Interviewer: The target is the N-terminal domain of a Nocardia resolvase: MTFLALGYLRRDVSRRHQHWDESQIRWLAGRLGYNLCKTVALSNRTCDPIQQLIDAVVRLDAEAVVVPSLDHFADRVIPADLLAITDVVTVTPEHTYARWVGDELTELNGT

The starting design is a 91-residue minibinder: MILVVTFFDRDGIPREVRRFNADPEKLLASLKEMGVDLSKESELFREIVRRELNSPDQLLHRFLTLLMRLIAARDGYRGVRLRYEPGPEEQ

A model of the two together, with the target as the first chain:
């Protein structure tokens, strides 16, 4: 049974450590039981980088996105649209942010 | 191995932290104390670990992530963060 993951990083954040960051993404994805399809490496010149990442997640039906750290997201916040559709895993510190519970599940709990 | 779970409210504010021993028997006992009874699933859980994985940790992570999302839904939380710590040996 194979669970697909995508790596994600911004080249302007990784800078000289991009190869190290890619290696760490691959290592952690494997350790947690994911099959890493590829790492999406974008720059500050990329138009709407989060939408490009979301499109890749949907196209590949990825179970998780693995990033070097929250520094690769604006304001160190995981975009709501991304976390709505996939888990996000950080390498440093090693955390797994599970995709958000939908409002429909909250309604079923009678609140 | 200790699983540390942070539950976040709808505004993204951490509201609760729970610690679970990731050992299957102890985990099932802790879940039962919370009102989550997986006793019938415990043999299936062990069987999956035995048959389907190159590493038990790989299946366990995905199962734990799903399970904690379900608990979050039950308790009215929106977000979940998992991390692992070494067990009591380091205490």
């Amino acid at each position: 049974m194979t669970f697909l993951a995508l790596g994600y990083l911004r080249r302007d954040v990784s800078r000289r450590h991009q190869h190290w960051d890619e290696s760490q993404i691959r290592w952690l994805a494997g350790r947690l039981g994911y099959n890493l399809c590829k790492t999406v490496a974008l720059s500050n010149r990329t138009c709407d980088p989060i939408q490009q990442l979301i499109d890749a997640v949907v196209r590949l039906d990825a179970e998780a996105v693995v990033v070097p750290s929250l520094d690769h997201f604006a304001d160190r916040v995981i975009p709501a649209d991304l976390l709505a559709i996939t888990d996000v895993v950080t390498v440093t510190p090693e955390h797994t942010y599970a995709r958000w519970v939908g409002d429909e599940l909250t309604e079923l709990n009678g609140t | 191995m200790i699983l540390v779970v942070t539950f976040f409210d709808r505004d993204g504010i951490p509201r609760e932290v729970r610690r679970f021993n990731a050992d299957p028997e102890k985990l099932l006992a802790s879940l039962k104390e919370m009102g989550v009874d997986l006793s019938k699933e415990s043999e299936l859980f062990r069987e999956i670990v035995r048959r389907e994985l190159n590493s038990p940790d790989q299946l366990l992570h995905r199962f734990l992530t799903l399970l904690m999302r379900l608990i979050a839904a039950r308790d009215g939380y929106r977000g979940v963060r998992l991390r692992y710590e070494p067990g009591p040996e380091e205490q």

How does it sit?

Designer: Its third strand, R78 to R83, runs along target residues H95 to V101, pairing backbone to backbone. Its third helix lies alongside, with H61 against the target's L32, Y34 and T96, and R62 forming salt bridges to the target's E63 and D87. Nothing here has been made or measured; all structures and outcomes are computed.

Interviewer: Binder R78 rests on target W100 and shares a backbone hydrogen bond with V101. Will R78->P let the binder engage the target more strongly?

Designer: No, the prediction is less strongly. Proline keeps W100 but loses the bond, and binder R69 and A73 lose contacts too. Its ring, which removes the backbone NH, probably distorts the strand.

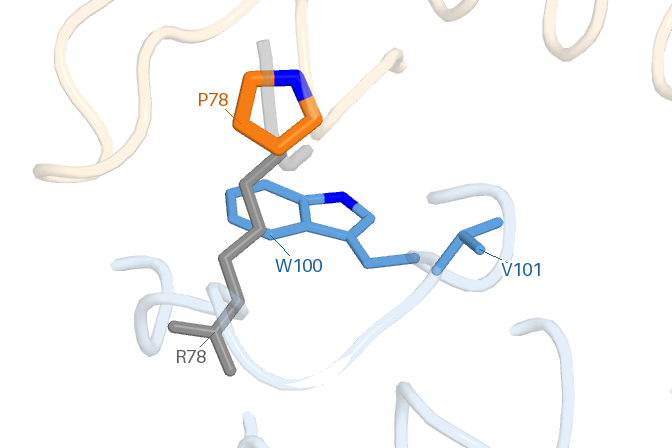
R78->P beside target W100 and V101, with the old side chain gray, the new one orange and target residues blue. Here and below, any dashes link polar atoms that lie close in one sampled model; only those that persist from model to model count as bonds in the text.

Interviewer: Binder R74, in the third helix, grazes target N109. Does R74->S hurt binding?

Designer: No, predicted binding is essentially unchanged. Serine makes no lasting contact, and binder A73 leaves target L105. The arginine apparently contributes little here.

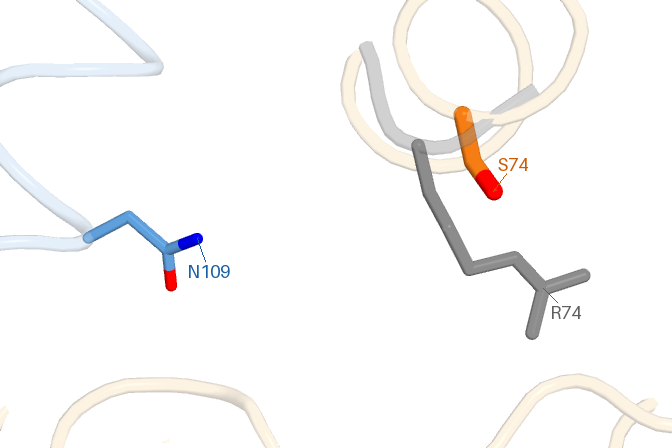
R74->S near target N109.

Interviewer: Back to R78, against target W100 and V101. Is binding better with R78->K?

Designer: No, it is modelled as about the same. Lysine keeps the backbone bond but leaves W100, suggesting that this packing is dispensable.

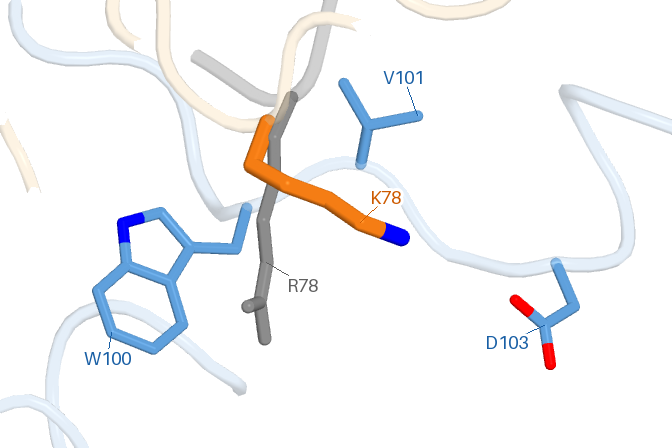
R78->K with target W100, V101 and D103.

Interviewer: The binder's loop residue Y77 only brushes target V101. Is Y77->A likely to be harmful?

Designer: Yes, likely harmful. Alanine brushes V101 too, so the contacts offer no explanation. The ring may support the binder's own loop leading into the strand.

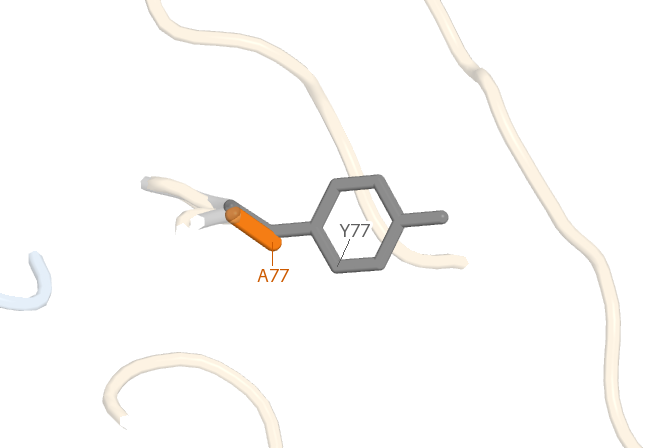
Y77->A, with no target residue close enough to draw.

Interviewer: Will R78->N, again beside target W100 and V101, strengthen engagement?

Designer: No, expect about the same strength. Asparagine keeps W100 and loses the backbone bond, while binder L70 gains target L105. So that bond alone probably doesn't explain the proline result.

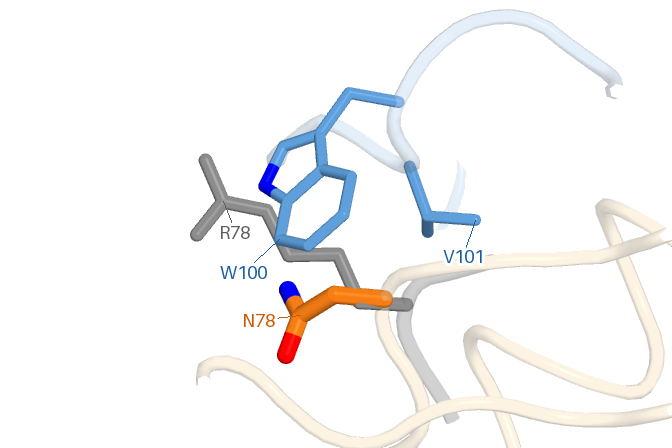
R78->N beside target W100 and V101.

Interviewer: Binder R69, in the third helix, lies against target A98 and R99, hydrogen-bonding to R99's backbone despite their like charges. Does R69->H hurt?

Designer: Yes, it hurts predicted binding. Histidine keeps that bond but packs on target W100 instead, and the binder shifts, losing the R62 bridge to target D87 and the R78 bond to V101. Arginine's reach seems to outweigh any repulsion.

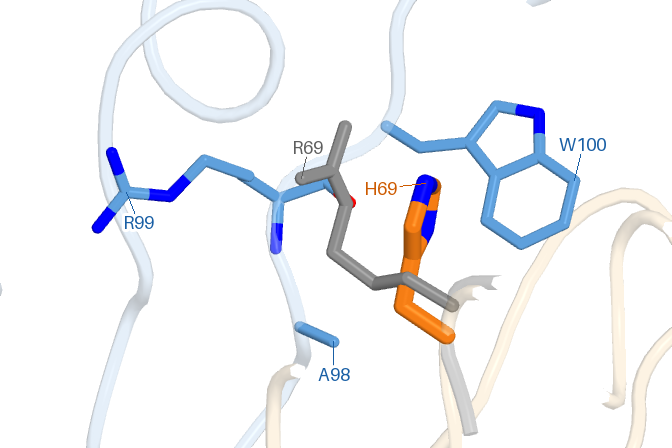
R69->H with target A98, R99 and W100.

Interviewer: On the strand, binder R81 lies across target H95 and Y97. Is binding better with R81->S?

Designer: No, it is predicted to be worse. Serine retains only Y97, and is probably too short to cover both rings. The binder's third helix gains contacts with target L105 and N109 but loses its bridge to D87.

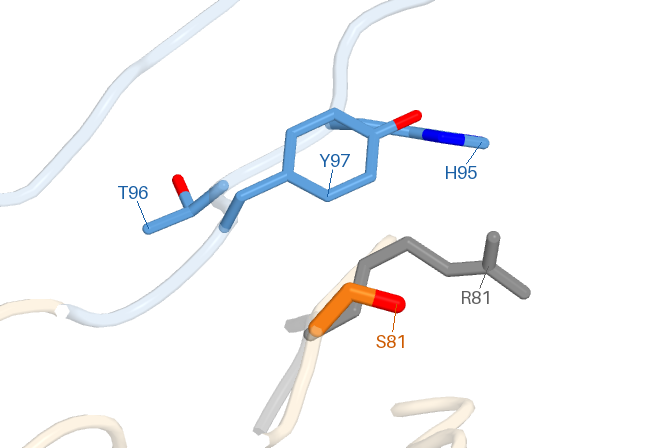
R81->S opposite target H95, T96 and Y97.

Interviewer: Binder T65, in the third helix, sits against target A98. Is T65->V likely to be harmful?

Designer: No, likely beneficial, and this candidate replaces the starting design as the current lead. Valine lightly touches target D87, T96 and A98; binder R69 gains target L105, and R62 loses its D87 bridge. Swapping a hydroxyl for a methyl may make this spot easier to bury.

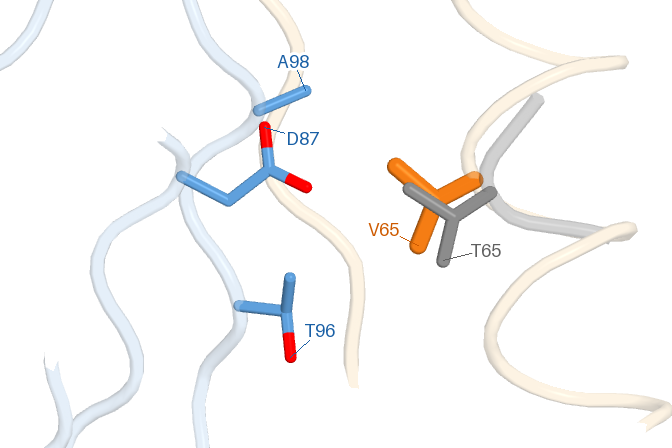
T65->V among target D87, T96 and A98.

Interviewer: In that lead, R81 still covers target H95 and Y97. Will R81->E make it engage more strongly?

Designer: No, less strongly in the prediction. Glutamate touches and hydrogen-bonds to both, so the contacts don't account for it. A negative charge may be unwelcome near the target's E94.

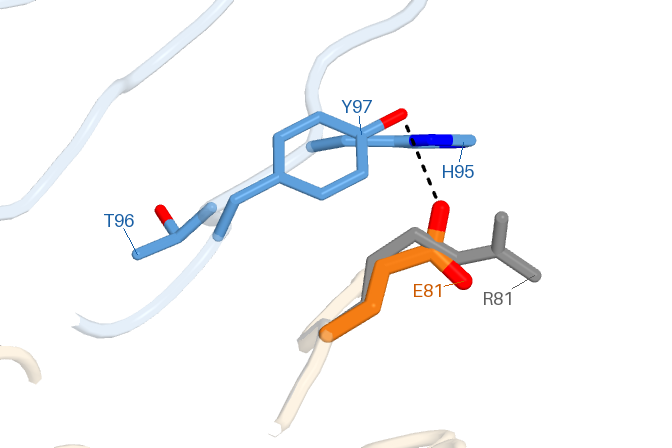
R81->E opposite target H95, T96 and Y97.

Interviewer: Does R81->F, facing those same rings, hurt?

Designer: Yes, computed binding suffers. Phenylalanine packs on both, with small contact changes elsewhere. Covering the rings is evidently insufficient; all three replacements lack arginine's long, positively charged side chain, which may be what matters.

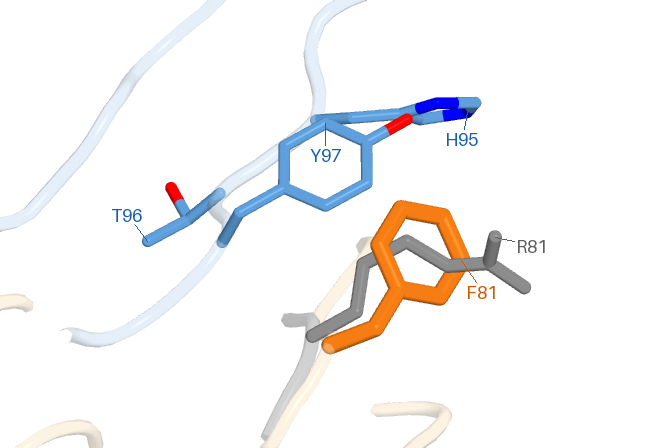
R81->F opposite target H95, T96 and Y97.

Interviewer: The binder's loop residue A22 has no regular contact with the target. Is binding better with A22->V?

Designer: No, it is expected to be about the same. Valine makes no contact either, and the loop seems to tolerate the bulk.

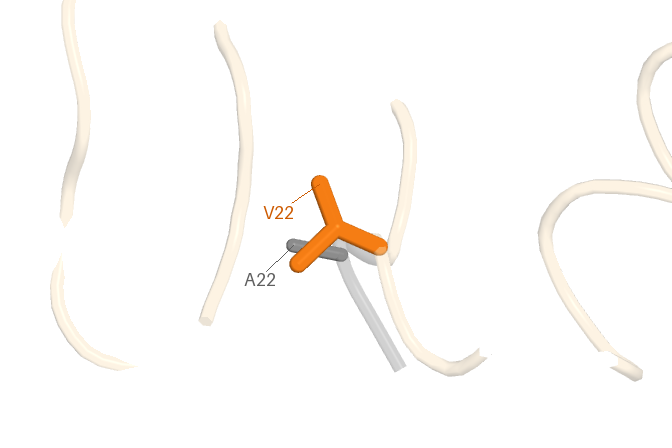
A22->V, with no target residue close enough to draw.

Interviewer: Binder L59, in the loop before the third helix, leans on target F3. Is L59->N likely to be harmful?

Designer: No, likely beneficial, so it joins V65 in the current lead. Asparagine still meets F3. Binder Q58 leaves target L32 and G33, and H61 loses its bond to T96, while binder S42 gains target T111 and L44 gains E107 and L108. The polar residue may let the binder settle against the target's C-terminal end.

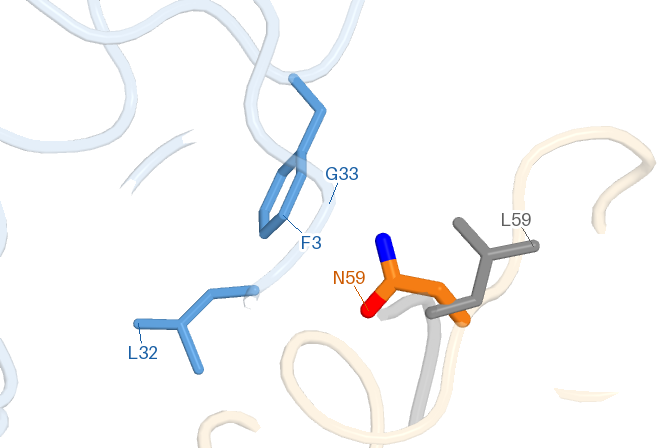
L59->N with target F3, L32 and G33.

Interviewer: So L44, in the binder's second helix, now rests on target E107 and L108. Will L44->N strengthen engagement?

Designer: No, the modelled engagement is weaker. Asparagine holds neither, and binder S42 and F45 also let go of the target. Target L108 probably needs a nonpolar partner here.

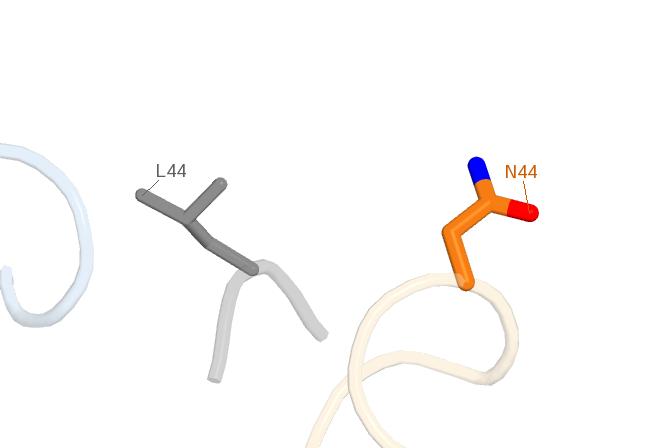
L44->N, with the old binder laid onto the new pose and no target residue close enough to draw.

Interviewer: M34, in the binder's first helix, makes no lasting target contact. Does M34->N hurt?

Designer: No, it helps predicted binding and is carried into the current lead. Asparagine makes no contact either, so the interface doesn't reveal why. An effect on the binder's own fold is possible.

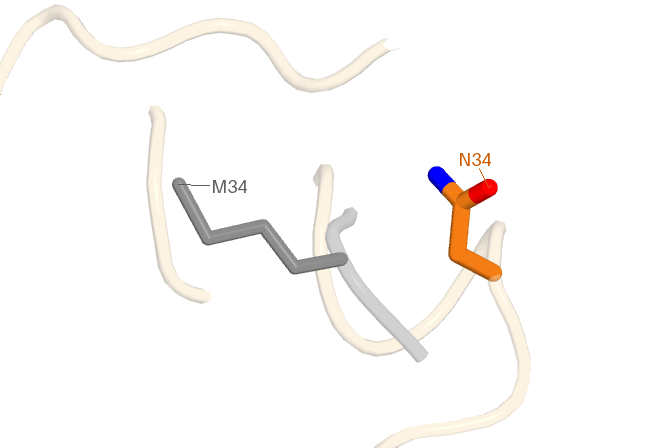
M34->N, with the old binder laid onto the new pose and no target residue close enough to draw.

Interviewer: The binder's loop residue D57 touches and hydrogen-bonds to target T2. Is binding better with D57->N?

Designer: No, the prediction is about the same. Asparagine moves to target M1, packing there and bonding to its backbone. One polar contact seems to substitute for another.

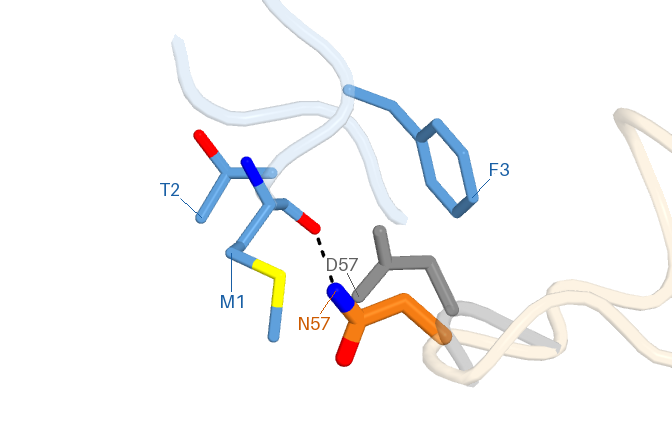
D57->N near target M1, T2 and F3.

Interviewer: Binder L70, in the third helix, sits against target L105. Is L70->Y likely to be harmful?

Designer: Yes, likely harmful. Tyrosine leaves L105 and only skims target L108 and N109. Despite new hydrogen bonds elsewhere, binder L44 loses target E107 and A73 loses V101. The ring is probably too bulky for this site.

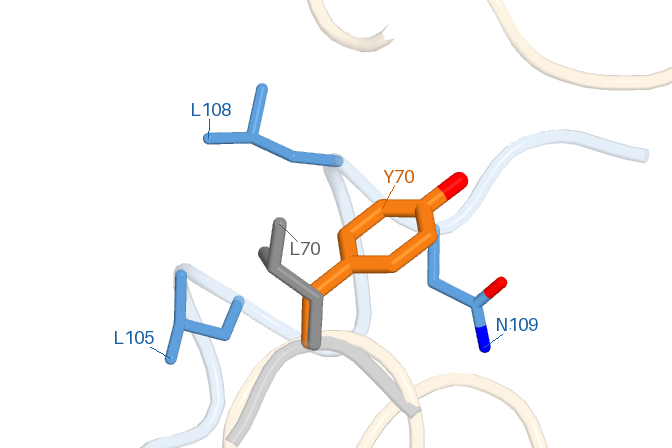
L70->Y with target L105, L108 and N109.

Interviewer: Binder L82 pairs its backbone with target T96. Will L82->Y let the binder engage more strongly?

Designer: No, far less strongly, by prediction. Tyrosine keeps the bond and adds packing on T96, which doesn't explain the drop. Perhaps the larger ring crowds the binder's strand against its helix.

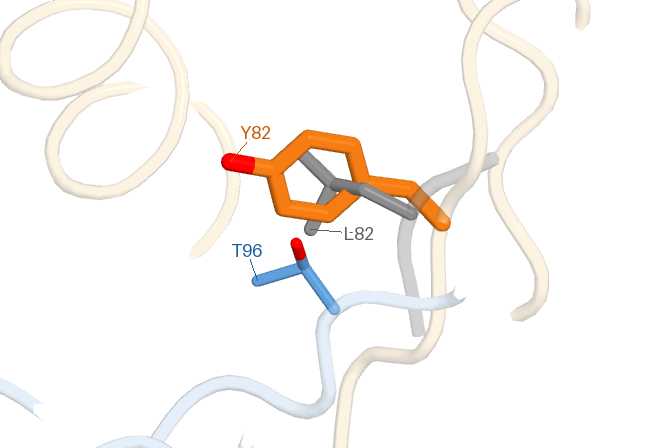
L82->Y beside target T96.

Interviewer: Which design comes out best overall?

Designer: The one carrying M34->N/L59->N/T65->V, predicted to bind far better than the start, with a confidently modelled interface: MILVVTFFDRDGIPREVRRFNADPEKLLASLKENGVDLSKESELFREIVRRELNSPDQNLHRFLVLLMRLIAARDGYRGVRLRYEPGPEEQ

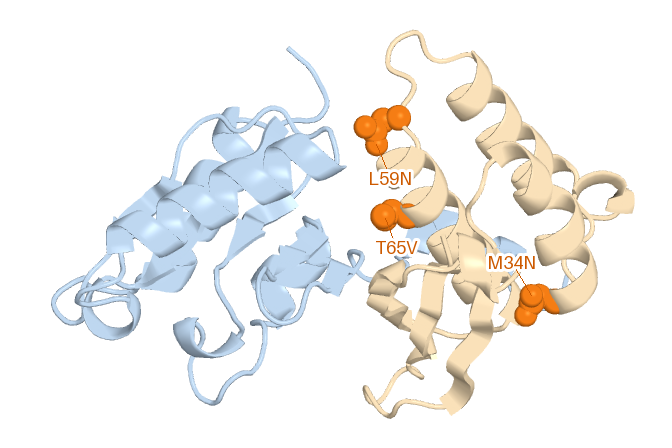
The whole final complex, with the target pale blue, the binder pale orange and side chains that differ from the start as orange spheres.

Interviewer: What does this target want from a binder?

Designer: The predictions favor a strand whose backbone, at binder positions 78, 80 and 82, pairs with target V101, A98 and T96. They favor arginine at 81, across target H95 and Y97, and at 69, where the final design bonds to the target's R99 and W100 backbone and forms a salt bridge with E104. The target's L105 and L108 suit nonpolar partners, supplied by binder L44, F45, L70 and A73. At the other end, binder H61 nestles against target L32, Y34 and T96, while N59 meets target F3 and bonds to L32's backbone.

They also prefer valine at binder position 65, asparagine at 34, leucine at 82 and tyrosine at 77, though contacts explain little there. Positions 22, 57, 74 and 78 allow some freedom. They disfavor proline at 78, tyrosine at 70 or 82, asparagine at 44, histidine at 69, alanine at 77, and serine, glutamate or phenylalanine at 81, even where the mutation adds contacts.